# A nanobody against a Lachnospiraceae acyl carrier-related protein

Let's begin with an isoleucine near the end of the target's chain. It sits on a helix, a hydrophobic side chain among polar neighbours, and the starting nanobody packed against it from several directions. The target is the peptide maturation system acyl carrier-related protein from Lachnospiraceae, possibly just one domain of it.

Target sequence: MEKEAIEKWIEEYIENTIHITVDKKISLLDPRNGMLPRDLLQLYFAVESYFGIKFEERNVIDERFDYLCNMVDAIQEKLKKIRTEINTYE

Starting nanobody: QVQLQESGGGLVEAGGSLRLSCLGSGLVDSVNAYGWFRQAPGKEREFVASILRSVDDTNYADSVKGRFTISRDNAKNTVYLQMSSLKPEDTAVYYCAGRLNNGRKVWGQGTQVTVSS

Computed backbone of the complex, before any changes:
Amino acid sequence: MEKEAIEKWIEEYIENTIHITVDKKISLLDPRNGMLPRDLLQLYFAVESYFGIKFEERNVIDERFDYLCNMVDAIQEKLKKIRTEINTYE
Amino acid sequence: QVQLQESGGGLVEAGGSLRLSCLGSGLVDSVNAYGWFRQAPGKEREFVASILRSVDDTNYADSVKGRFTISRDNAKNTVYLQMSSLKPEDTAVYYCAGRLNNGRKVWGQGTQVTVSS
């Protein structure tokens, strides 16, 4: 799945469900975006549910999800792993 | 726990078409990808096609590209394999596989496809 499609889904979720317009140039953690910690958790669970993936707690602690682009990259990595694994008999 | 059941196999003449179905039951939300595999007599089970559960991401073995199409209907918990331009070498038992969120796979019991010349 292309990064643009992943990014668009996340942006639409934030806008339509969390009701925030995200500036991609600033951190998701920056108060200027208007996202509270509970909004980030909601986003987290929605991404895991929709894409069928699980994030490691270390990724949260290491701030890999500080910017939208980093979250998109992490999602794409998980989807590539799923695709590779389903293509093998083992 | 997830169970997969294939159906739609049978005997078909070369050049013909057949649609296989894979019905999922149980905790189907735990499946994040589906695949079709096949095994001909005396050969190892080989990959045919795959599709992710939530996004349109499909993949095909080179031997079936352009002839087979994988699709899904999540409302019916069903994955399909539309097979066209069938050849005798497509004769095999076709298996549905599901990859669980924890990385384990579940398998159906298989459905026989026989292509006569």

Every structure and binding outcome here is a computer prediction, and none was measured. Residues are numbered sequentially along each chain, without an antibody numbering scheme. Each trial edited the working design, meaning the best nanobody so far, and was compared with it.

## 1. Arg99 to Asn

Changing Arg99 to Asn in CDR3 was predicted to be beneficial. The arginine had packed against the target's Ile82 and Glu85 and formed a salt bridge with Glu85. Asparagine hydrogen-bonded to that glutamate and packed against it and Ile86, while the nanobody's Leu52 settled onto Ile82. A shorter side chain may fit this helix better, even though backbone hydrogen bonds to the target's Ser49 and Gly52 were lost. This became the working design.

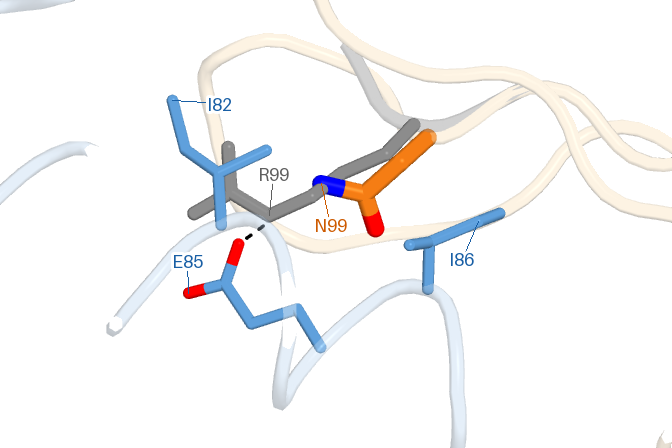
Arg99 to Asn beside Ile82, Glu85 and Ile86, with the old side chain gray, the new one orange and target residues blue. Each close-up shows one of several predicted models, with close polar atoms joined by dashes; the description keeps to bonds found in a majority of the models.

## 2. Leu52 to Val

With Leu52 changed to Val in CDR2, computed binding went down. Leucine had rested on the target's Ile82, whereas valine only grazed Ile82 and Leu79. It was probably too short to reach this hydrophobic surface, and leucine stayed.

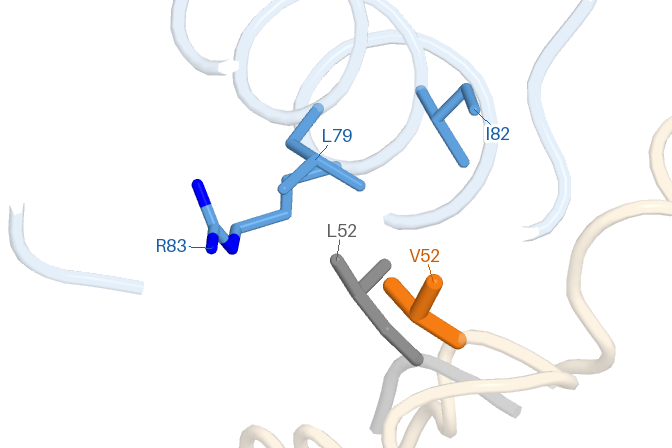
Leu52 to Val near the target's Leu79, Ile82 and Arg83.

## 3. Val55 to Ile, Asp56 to Ala

Val55 to Ile and Asp56 to Ala, both in CDR2, were predicted to be neutral together. Position 55 kept the target's Phe51 and traded Met1 for Ile6, while position 56 had no lasting contact either way. The bonds to the target's Ser49 and Gly52 returned, but the nanobody's Leu52 left Ile82, so gains and losses may have cancelled. Neither edit was kept.

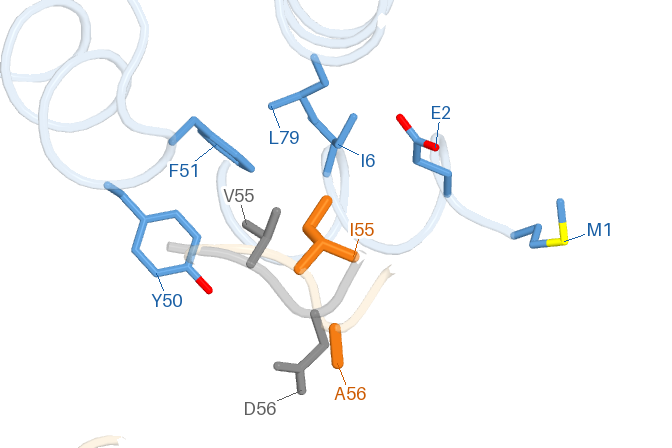
Val55 to Ile and Asp56 to Ala, with the target's Met1, Ile6 and Phe51.

## 4. Asp29 to Ser

Asp29 to Ser, in CDR1, left computed binding about the same. Neither side chain engaged the target, so removing the charge probably mattered little. The working design was unchanged.

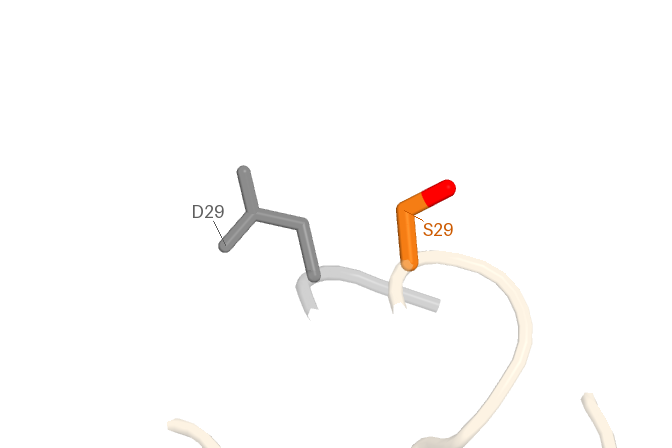
Asp29 to Ser, with no target residue close enough to draw.

## 5. Asn32 to Leu, Leu52 to Lys, Val55 to Asp, Asn101 to Arg

Asn32 to Leu, Leu52 to Lys, Val55 to Asp and Asn101 to Arg, spanning all three CDRs, were predicted to destabilize the complex severely. The variant could not be placed reliably on the target. Previously, positions 32 and 52 had packed against the target's Ile82, and 55 against Met1 and Phe51, while 101 brushed Lys54. Putting charges on hydrophobic contacts, or arginine near lysine, could be costly, but no single edit can be blamed. All were dropped.

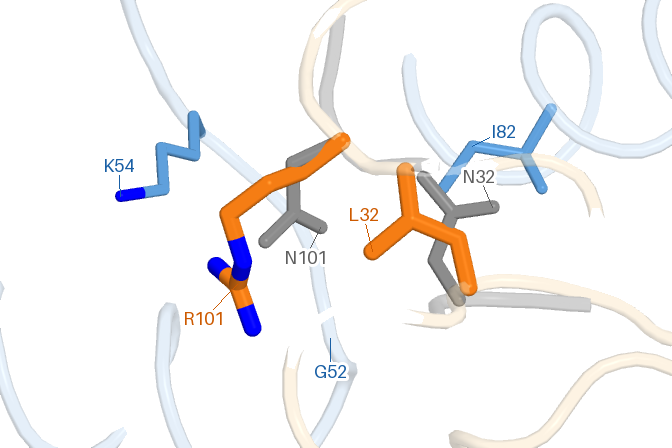
Asn101 to Arg and Asn32 to Leu, laid onto the earlier design's pose near the target's Gly52, Lys54 and Ile82.

## 6. Asn32 to Tyr

Asn32 to Tyr, in CDR1, was predicted to be strongly deleterious. Tyrosine kept the packing on the target's Ile82 and added a hydrogen bond to Glu85, but the nanobody's Asn99 lost its own bond to Glu85, and Lys105 came off Ile86. Perhaps the ring crowded CDR3, though these exchanges hardly explain so large a drop. Asparagine stayed.

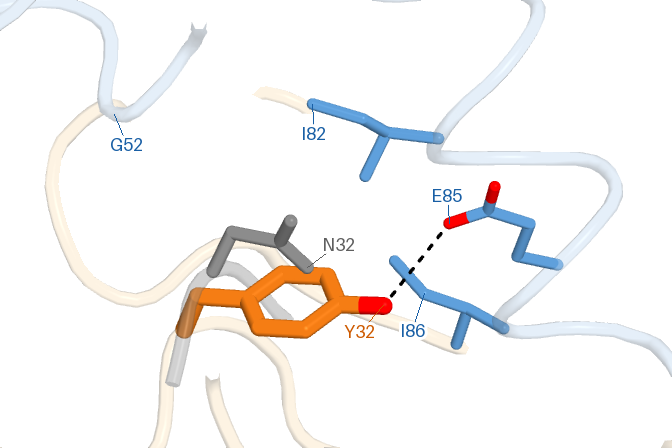
Asn32 to Tyr among the target's Gly52, Ile82, Glu85 and Ile86.

## 7. Asn101 to Phe, Asn102 to Ser

In CDR3, Asn101 to Phe with Asn102 to Ser was predicted to stabilize the complex. Asn101 had only skimmed the target's Lys54, whereas phenylalanine lay across Gly52, Ile53 and Lys54. A flat ring can cover both exposed backbone and the carbon stretch of a lysine. Position 102 made no steady contact before or after, so the ring is the likelier cause, although it was not tested alone. Both edits were carried forward.

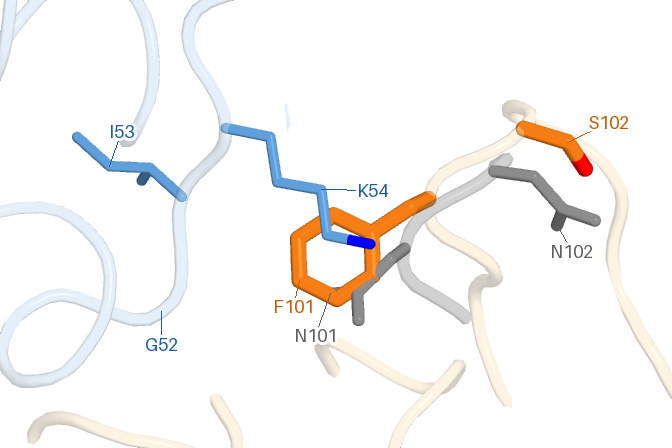
Asn101 to Phe and Asn102 to Ser beside the target's Gly52, Ile53 and Lys54.

## 8. Val31 to Ile, Arg53 to Trp

Val31 to Ile in CDR1 and Arg53 to Trp in CDR2 made no clear difference to computed binding. Neither position held on to the target before or after, so the added bulk presumably found nothing to cover. The pair was set aside.

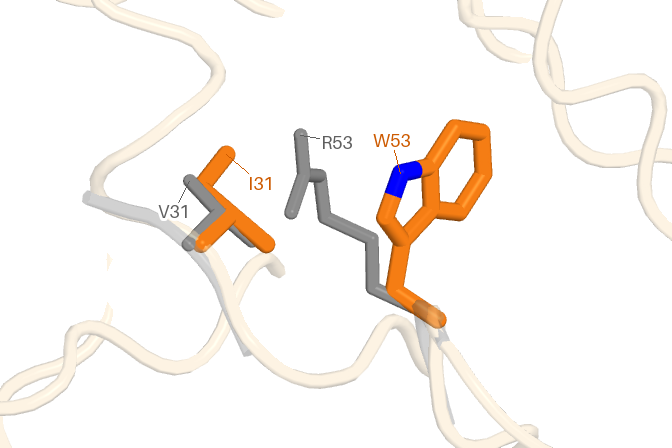
Val31 to Ile and Arg53 to Trp, with no target residue near enough to draw.

## 9. Tyr34 to Leu, Phe101 to Leu

When Tyr34 in CDR1 and Phe101 in CDR3 both became Leu, computed binding fell sharply. Leu101 covered only the target's Gly52, giving up Ile53 and Lys54, which fits a preference for the broad ring. Position 34 stayed at the fringe of the target's Ile86, but its tyrosine may support the nanobody's own loops, so either edit could have contributed. Both aromatics remained.

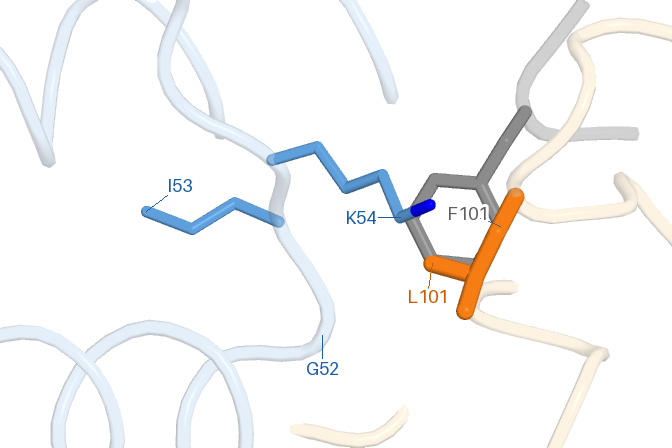
Phe101 to Leu beside the target's Gly52, Ile53 and Lys54.

## 10. Gly98 to Ile

Gly98 to Ile, at the base of CDR3, was predicted to be deleterious. Like glycine, isoleucine scarcely reached the target's Ile86. Meanwhile, the nanobody's Asn99 shifted its hydrogen bond to the backbone of Glu85, and Lys105 lost its packing on Ile86. The added side chain may have disturbed the loop, and it was not kept.

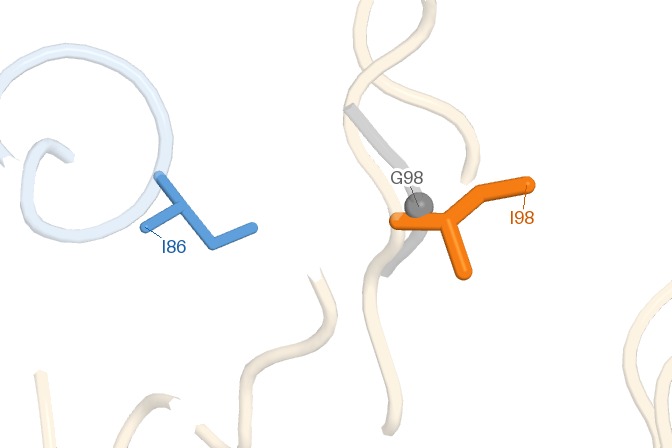
Gly98 to Ile near the target's Ile86.

## 11. Ala33 to Pro, Asp57 to Thr

Ala33 to Pro in CDR1 and Asp57 to Thr in CDR2 were predicted to be highly destabilizing, and no dependable pose emerged. Alanine had packed against the target's Ile86, while aspartate had bonded to the backbone of Met1 and formed a salt bridge with Arg83. Proline constrains the backbone and threonine lacks the charge, so either might be responsible. Both were discarded.

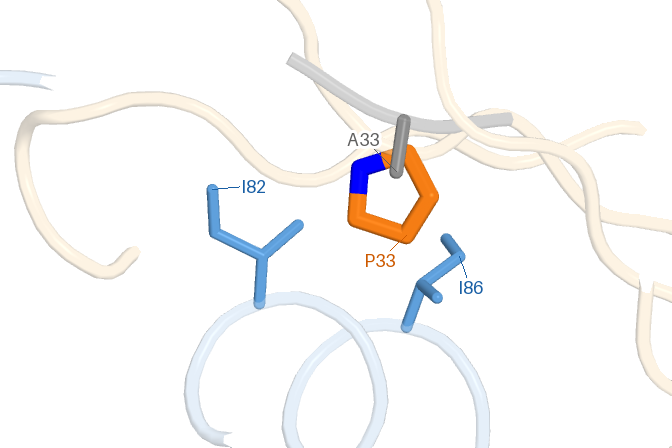
Ala33 to Pro, laid onto the earlier design's pose near the target's Ile82 and Ile86.

## 12. Asp29 to Ser, Arg53 to Trp, Asp56 to Ala, Asn59 to Glu

With Asp29 to Ser in CDR1, plus Arg53 to Trp, Asp56 to Ala and Asn59 to Glu in CDR2, computed binding went up. The first three positions stayed out of steady contact, and those edits had appeared in neutral trials, which points to Glu59 without isolating it.

Where asparagine had merely brushed the target's Asn87, glutamate hydrogen-bonded to it and packed against Arg83. Its reach and negative charge plausibly suit that spot. The nanobody's Ser50 also gained hydrogen bonds to Arg83, and Phe37 met Asn87, although Asp57 lost its bond to Met1 and Lys105 left Ile86. All four edits entered the working design.

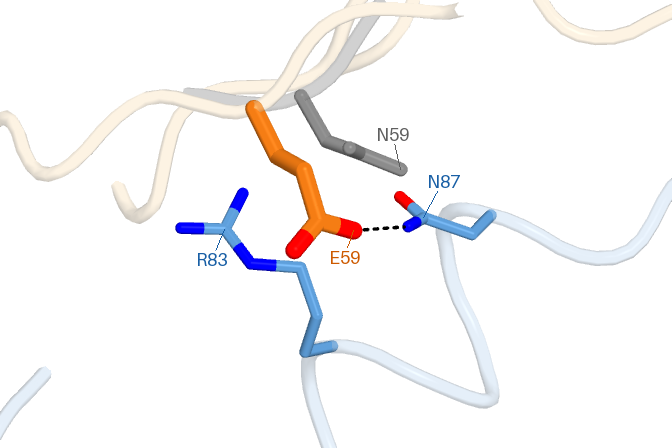
Asn59 to Glu beside the target's Arg83 and Asn87.

## 13. Gly98 to Phe

Gly98 to Phe, in CDR3, was predicted to destabilize the complex. The ring hardly touched the target's Ile86. Elsewhere, the nanobody's Glu59 gained a salt bridge with Arg83 and Lys105 regained Ile86, so the contacts do not explain the loss. As with isoleucine, the loop may lack room for a bulky side chain. Glycine stayed.

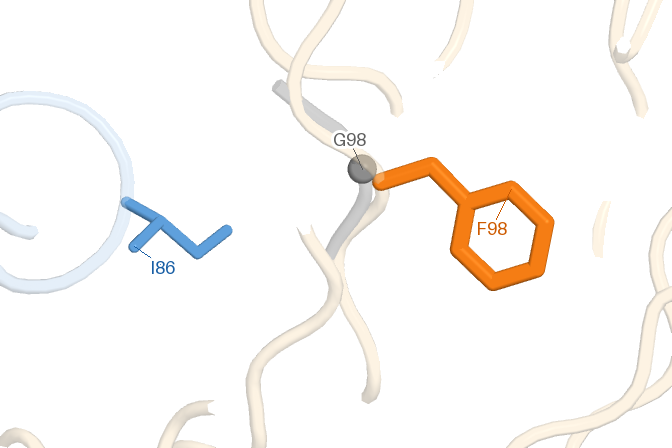
Gly98 to Phe near the target's Ile86.

## 14. Asp57 to Asn, Glu59 to Trp, Asn99 to His, Lys105 to Arg

Asp57 to Asn and Glu59 to Trp in CDR2, with Asn99 to His and Lys105 to Arg in CDR3, sent computed binding far down. The CDR3 pair preserved the contacts with the target's Glu85, Ile86 and Thr88. In CDR2, however, position 57 lost its salt bridge and backbone bond to Arg83, position 59 lost its bond to Asn87, and Ser50 let go of Arg83. Removing both acids is the likeliest explanation. None of the edits was kept.

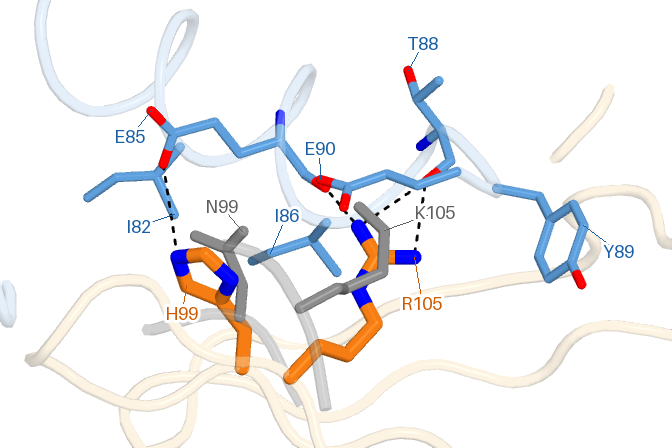
Lys105 to Arg and Asn99 to His, with the target's Glu85, Ile86 and Thr88.

## 15. Tyr34 to Leu, Ser50 to Arg, Leu52 to Met, Ser54 to Gly

Tyr34 to Leu in CDR1, with Ser50 to Arg, Leu52 to Met and Ser54 to Gly in CDR2, was predicted to be very deleterious. Serine at 50 had hydrogen-bonded to the target's Arg83. Arginine instead put a like charge beside it, and the nanobody's Asp57 and Glu59 lost contacts there too. Methionine preserved the packing on Ile82 and Arg83, while positions 34 and 54 remained marginal. Repulsion is plausible, but Leu34 had already featured in another large drop. The working design stood.

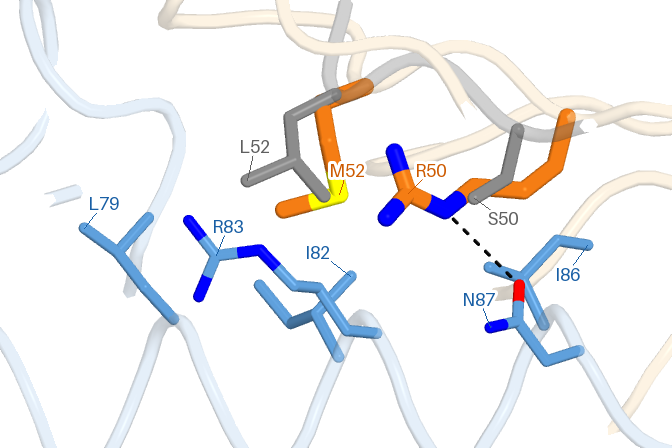
Ser50 to Arg and Leu52 to Met, with the target's Ile82, Arg83, Ile86 and Asn87.

## 16. Ala56 to Pro, Glu59 to Asn

Ala56 to Pro and Glu59 to Asn, both in CDR2, lowered computed binding. Asn59 packed against the target's Asn87 but gave up the hydrogen bond and the contact with Arg83, and the nanobody's Ser50 also lost its bonds to Arg83. This largely reversed the gains in contact from trial 12, supporting a role for glutamate. Proline made no lasting contact but could have altered the loop. Neither edit was kept.

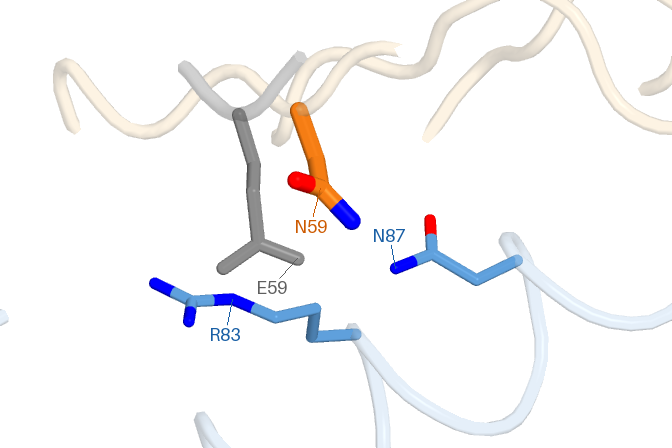
Glu59 to Asn beside the target's Arg83 and Asn87.

## What this target wants

The best design came from trial 12, and its predicted binding was far better than the start's, with a confidently modelled interface. It carried Asp29 to Ser, Arg53 to Trp, Asp56 to Ala, Asn59 to Glu, Arg99 to Asn, Asn101 to Phe and Asn102 to Ser.

Final nanobody: QVQLQESGGGLVEAGGSLRLSCLGSGLVSSVNAYGWFRQAPGKEREFVASILWSVADTEYADSVKGRFTISRDNAKNTVYLQMSSLKPEDTAVYYCAGNLFSGRKVWGQGTQVTVSS

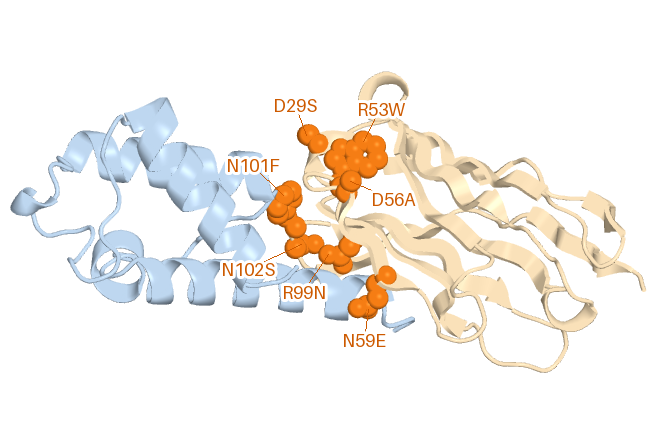
The whole final complex, with the target pale blue, the nanobody pale orange and side chains that differ from the start as orange spheres.

So what do the predictions favor? Around the target's Arg83 and Asn87, they favor acids at nanobody positions 57 and 59 and a small hydrogen-bonding serine at 50. Along the target's Ile82, Glu85 and Ile86, they favor compact residues, the nanobody's Asn32, Ala33 and Asn99, with Leu52 long enough to reach Ile82.

At the edges, they favor an aromatic ring at 101 over the target's Gly52 to Lys54 loop, and a hydrophobic residue at 55 against Phe51. The nanobody's Lys105 bonded to the backbone of Glu85 and Thr88. Its framework residues Phe37, Arg45, Phe47 and Trp107 covered the target's Asn87 to Tyr89, though they were never edited.

The predictions argue against bulk at nanobody positions 32 and 98, and against shortening Leu52. Less certainly, since these edits came in groups, they also disfavor losing Tyr34, putting proline at 33, charging the hydrophobic contacts, and removing the acids or adding positive charge beside the target's Arg83.